Student: The target is the bacterial UPF0301 protein DBW60_04635: MKNLTNQIIIAMPHMQDDRFKKSVVLIFEHNMNGATGLIINKEIEKNISSKIINNLNENNDLEINSQIPMYFGGPLASERGLILHNSKGLAKDSIKIANELFLSSHINSIVKAEYMDKCNYKFMLGYAGWSSKQLDSEIENGDWIMQEAYSDFIFNKSGKQMWELAISSLGIEISDISTQGGIS

The starting binder is a nanobody: EVQLVESGGGVVQPGGSLRLSCAASGFSIQLWPMYWYRQAAGIERELIASIDTIGITKYVDSVKGRFTISRDNSENTMYLQMNSLRAEDTGLYYCARDRPDHESFLGEHLYWGQGTLVTVSS

With each chain numbered sequentially, where do they meet?

Tutor: All structures here are modelled, and every binding effect is a prediction. CDR1 lies against the target's hydrophobic strand residues F28, I95 and L103. CDR2 sits by target E79 to L82 and helical L56 and I107. CDR3 reaches target E29, T36, R19, F20 and the stretch from Y127 to S131. Each variant is made from the incumbent, the best design so far, and replaces it only by ranking higher.

Student: What do L31Y and W32Y do together?

Tutor: Computed binding goes down. In CDR1, L31 rests against target F28, I95 and L103, and W32 against target F28, E29, T36 and R80. The variant cannot be placed reliably, so its contacts are unknown. Tyrosines may fit this surface less well, but neither edit can be blamed alone.

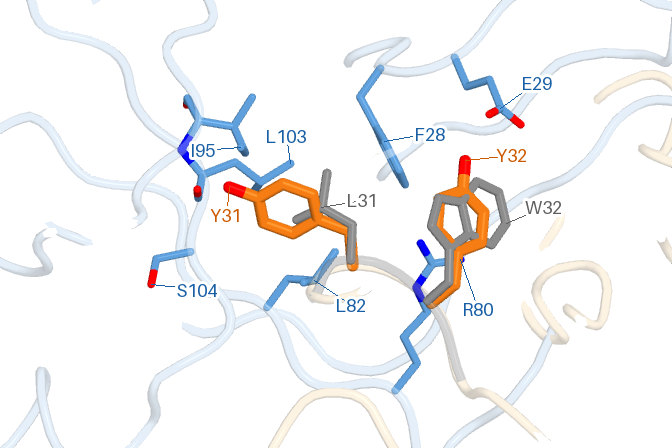
L31Y and W32Y laid onto the incumbent's pose, with old side chains gray, new ones orange and target residues, including F28, E29 and I95, blue. Dashes in these pictures mark polar contacts in a single prediction; the description keeps to bonds found in a majority of the models.

Student: What about R97K?

Tutor: It is expected to hurt. R97 in CDR3 forms a salt bridge with target E29, and the variant's pose is uncertain. Lysine keeps the charge, so arginine's reach or its broad hydrogen-bonding group probably matters too.

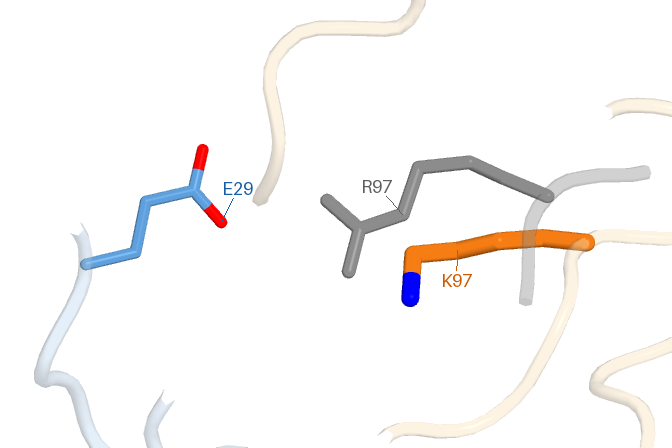
R97K beside target E29.

Student: And E103R?

Tutor: That is predicted to be advantageous, and it joins the incumbent. E103 in CDR3 only grazes target Q134, whereas the longer arginine lies against it, which may explain the gain. Elsewhere, binder L31 picks up target L82, and binder Q30 loses its packing against target D93.

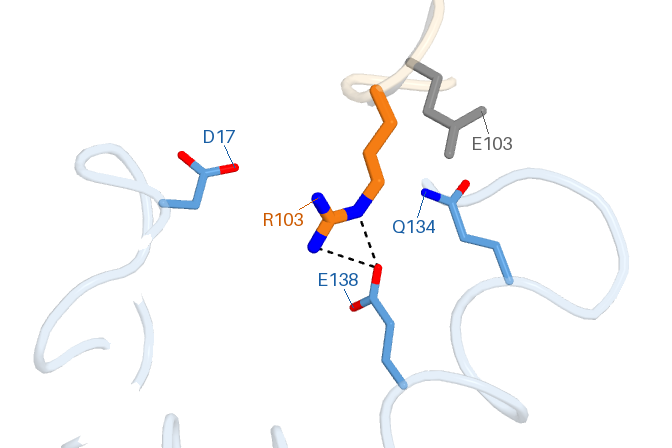
E103R with target D17, Q134 and E138.

Student: How does T53R fare?

Tutor: Computed binding drops sharply. T53 in CDR2 hydrogen-bonds to the backbone of target E79 and G81 and touches target R80 and L82. No dependable pose emerges with arginine, which may be too long for a spot so near the target's main chain.

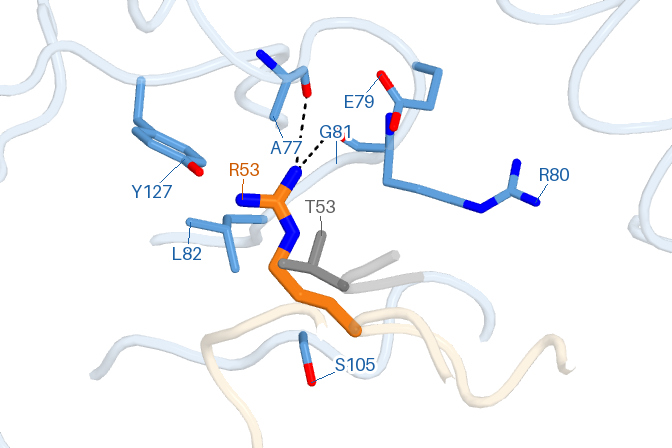
T53R with target E79, R80, G81 and L82.

Student: What happens with H102A?

Tutor: It is predicted to be very damaging. H102 in CDR3 nestles among target F20, P75, G129 and W130, with hydrogen bonds to target R19 and G129. The variant's placement is unresolved, but a methyl group is unlikely to replace a ring that offers both packing and hydrogen bonding.

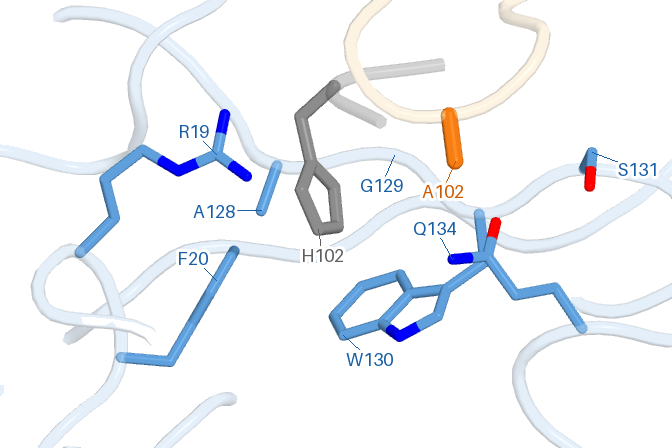
H102A with target R19, F20, G129 and W130.

Student: And Q30R?

Tutor: Computed binding falls. Q30 in CDR1 hydrogen-bonds to target S105 and the backbone of target D93. Arginine's contacts cannot be assigned. A neutral amide, able to both donate and accept hydrogen bonds, may suit these partners better.

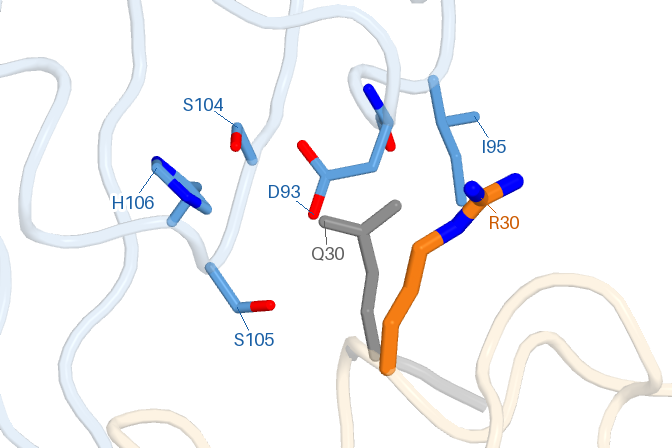
Q30R with target D93, I95 and S105.

Student: What does D98R do?

Tutor: It is expected to hurt badly. In the incumbent, D98 of CDR3 makes a salt bridge with target R80. The variant has no trustworthy pose, but reversing the charge would plausibly turn attraction into repulsion.

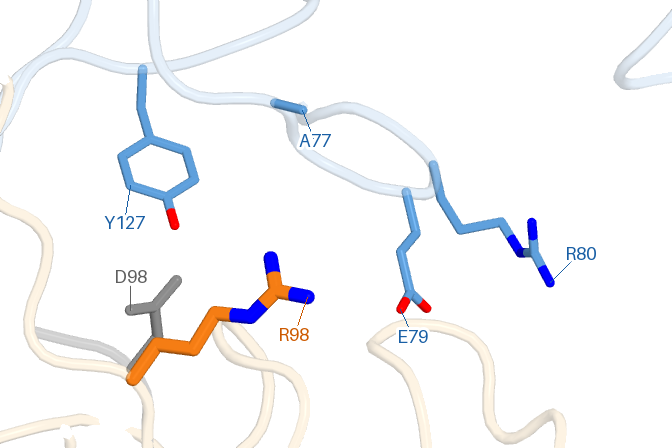
D98R with target E79, R80 and Y127.

Student: How about L31T?

Tutor: Computed binding goes far down. Binder L31 now lies against target F28, L82, I95 and L103, an entirely hydrophobic group. Where threonine would sit is unclear, but it is shorter and polar, and probably covers that patch poorly.

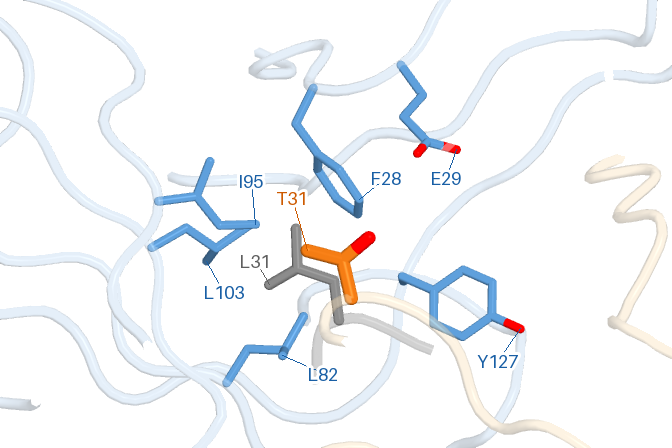
L31T with target F28, L82, I95 and L103.

Student: What comes of P100D?

Tutor: The edit is predicted to be severely damaging. P100 in CDR3 fits against target T36, Y127 and G129. With no reliable model of the new interface, I can only infer that losing the ring loosens the loop, or that charge is unwelcome against these uncharged residues.

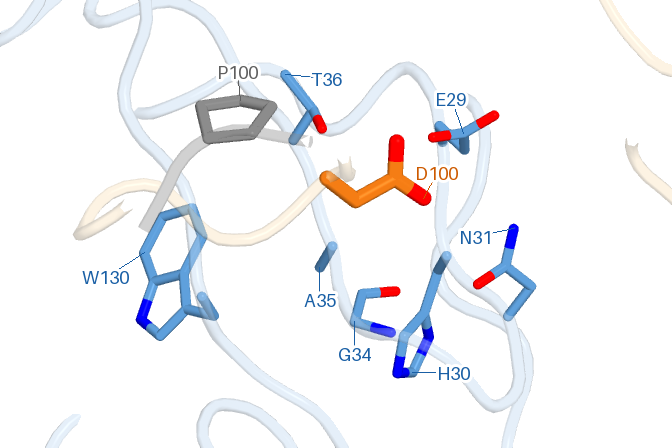
P100D laid onto the incumbent's pose, with target E29, T36 and W130.

Student: And F105P?

Tutor: Computed binding goes up, so the incumbent now carries P105 alongside R103. Binder F105, in CDR3, leans on target L76, while proline hardly reaches it. The contacts therefore do not explain the gain. Proline restricts the backbone and might steady the loop.

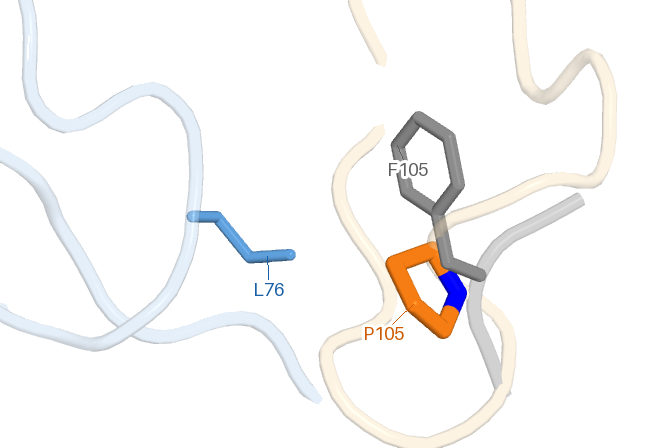
F105P beside target L76.

Student: What about P100L?

Tutor: It is expected to hurt a great deal. The proline still meets target T36, Y127 and G129, and the leucine variant cannot be positioned with confidence. Leucine is uncharged, so charge alone cannot account for this position's sensitivity.

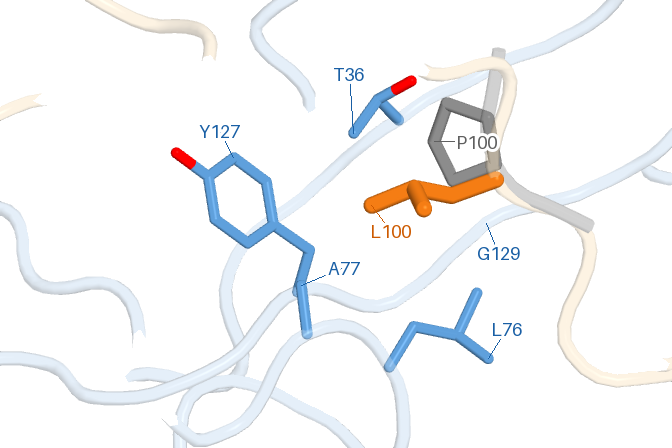
P100L with target T36, Y127 and G129.

Student: And P100E?

Tutor: Computed binding falls steeply, and the pose is again uncertain. Glutamate is longer than aspartate, but the extra reach apparently cannot replace proline's compact fit against target T36, Y127 and G129.

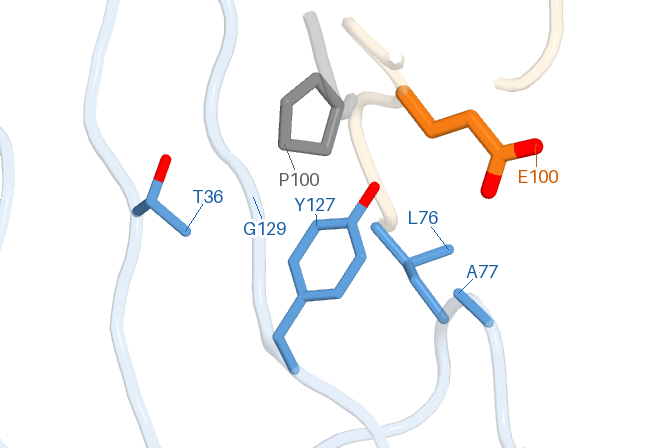
P100E with target T36, Y127 and G129.

Student: How does T53H compare with the incumbent?

Tutor: It is predicted to be damaging. Histidine keeps the hydrogen bonds to target G81 and S105, but trades packing against target L82 for target R80 and S105. Binder L31 loses target F28, binder Q30 rearranges its contacts, giving up side-chain hydrogen bonds to target S105, and binder E1 gains target M32. Taken with T53R, this suggests that bulk here disturbs the surrounding fit.

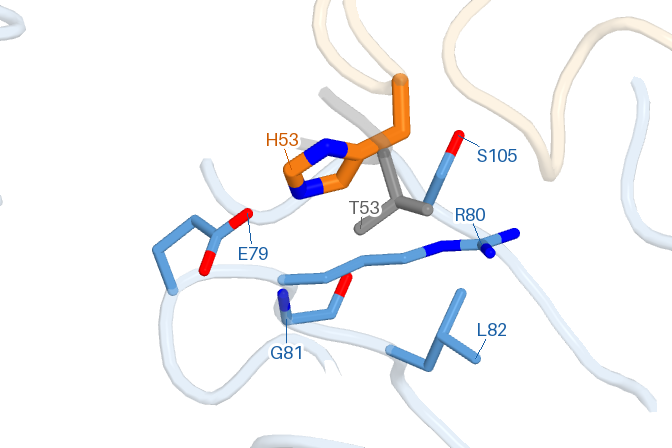
T53H with target R80, G81, L82 and S105.

Student: What does R99G do?

Tutor: Computed binding goes down by a wide margin. R99 in CDR3 merely brushes target N33, and the variant gives no clear pose, so contacts do not explain the loss. Glycine might make the loop too flexible.

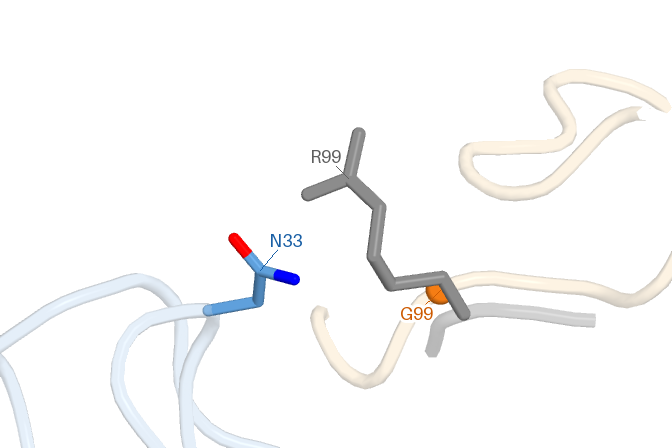
R99G beside target N33.

Student: What about P100F?

Tutor: It is predicted to be highly damaging. Proline's contacts with target T36, Y127 and G129 give way to an unresolved interface. Acidic, aliphatic and aromatic replacements all fare poorly, which points to proline's small, rigid ring as the useful feature.

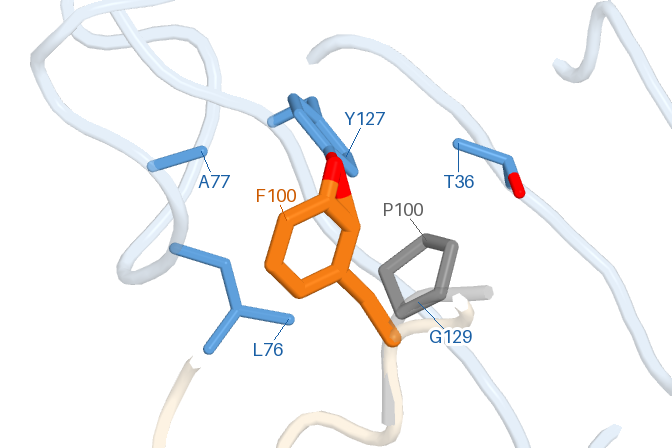
P100F with target T36, Y127 and G129.

Student: What happens with I54F and R103N together?

Tutor: They are expected to help greatly, and both enter the incumbent. In CDR2, I54 touches target G81 and I107; phenylalanine keeps those and adds target L82, S105 and F123. In CDR3, N103 hydrogen-bonds to target R19, replacing arginine's contact with target Q134. Binder I56 also meets target N60, and hydrogen bonds form from binder N73 to target D93 and from the binder's L31 backbone to target Y127. Filling a largely hydrophobic pocket and adding a polar bond could each contribute, but the effects of the edits cannot be separated.

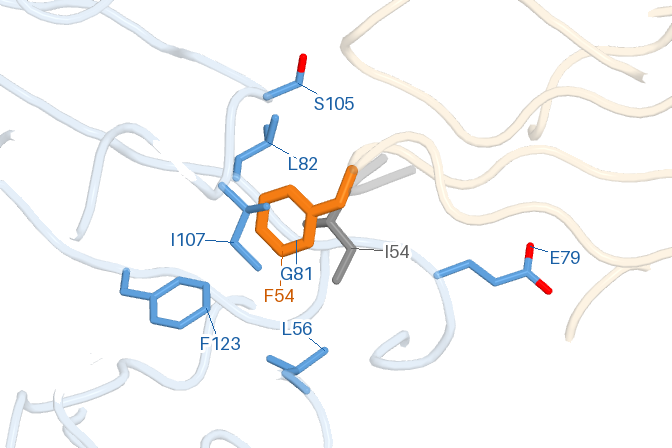
I54F with target G81, L82, S105, I107 and F123.

Student: And L31Q?

Tutor: Computed binding drops heavily. Binder L31 sits against target F28, L82 and I95, and its backbone bonds to target Y127. Glutamine yields no reliable placement. As with threonine, a polar side chain seems ill suited to this greasy patch.

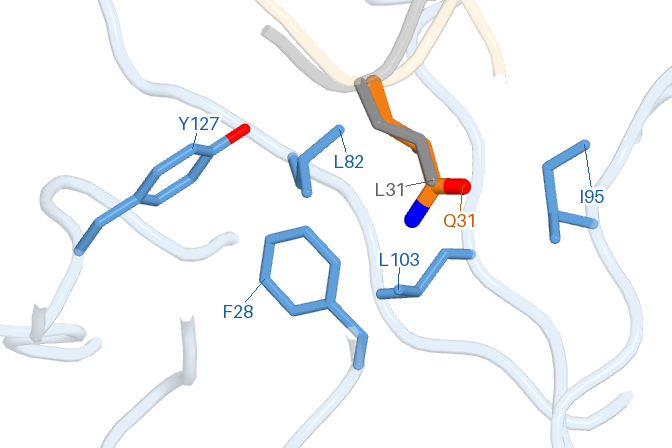
L31Q laid onto the incumbent's pose, with target F28, L82, I95 and Y127.

Student: Which design ranks highest overall?

Tutor: The one that differs from the start by I54F, E103N and F105P: EVQLVESGGGVVQPGGSLRLSCAASGFSIQLWPMYWYRQAAGIERELIASIDTFGITKYVDSVKGRFTISRDNSENTMYLQMNSLRAEDTGLYYCARDRPDHNSPLGEHLYWGQGTLVTVSS

Its predicted binding is far better than the starting design's, and its interface is modelled with confidence.

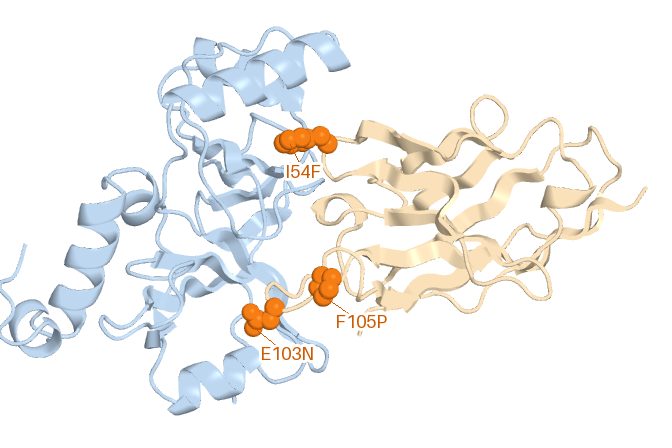
The whole final complex, target pale blue and binder pale orange, with side chains that differ from the start as orange spheres.

Student: So what does this target want from a binder?

Tutor: The predictions favor hydrophobic side chains on its strands: L31 and W32 around target F28, and F54 by target L82, I107 and F123. F54 is supported only jointly with N103, whose amide meets target R19. Around these they favor well-matched polar groups: Q30 by target D93 and S105, a small T53 against the target's backbone, and salt bridges from R97 to target E29 and from D98 to target R80. In CDR3 they also favor the H102 ring by target F20 and W130, a compact P100 by target T36, and R99 and P105, perhaps for loop shape.

On the binder, they argue against polar residues at 31, arginine at 30, bulk at 53, lysine at 97, charge reversal at 98, glycine at 99, replacing the proline at 100 and removing the ring at 102.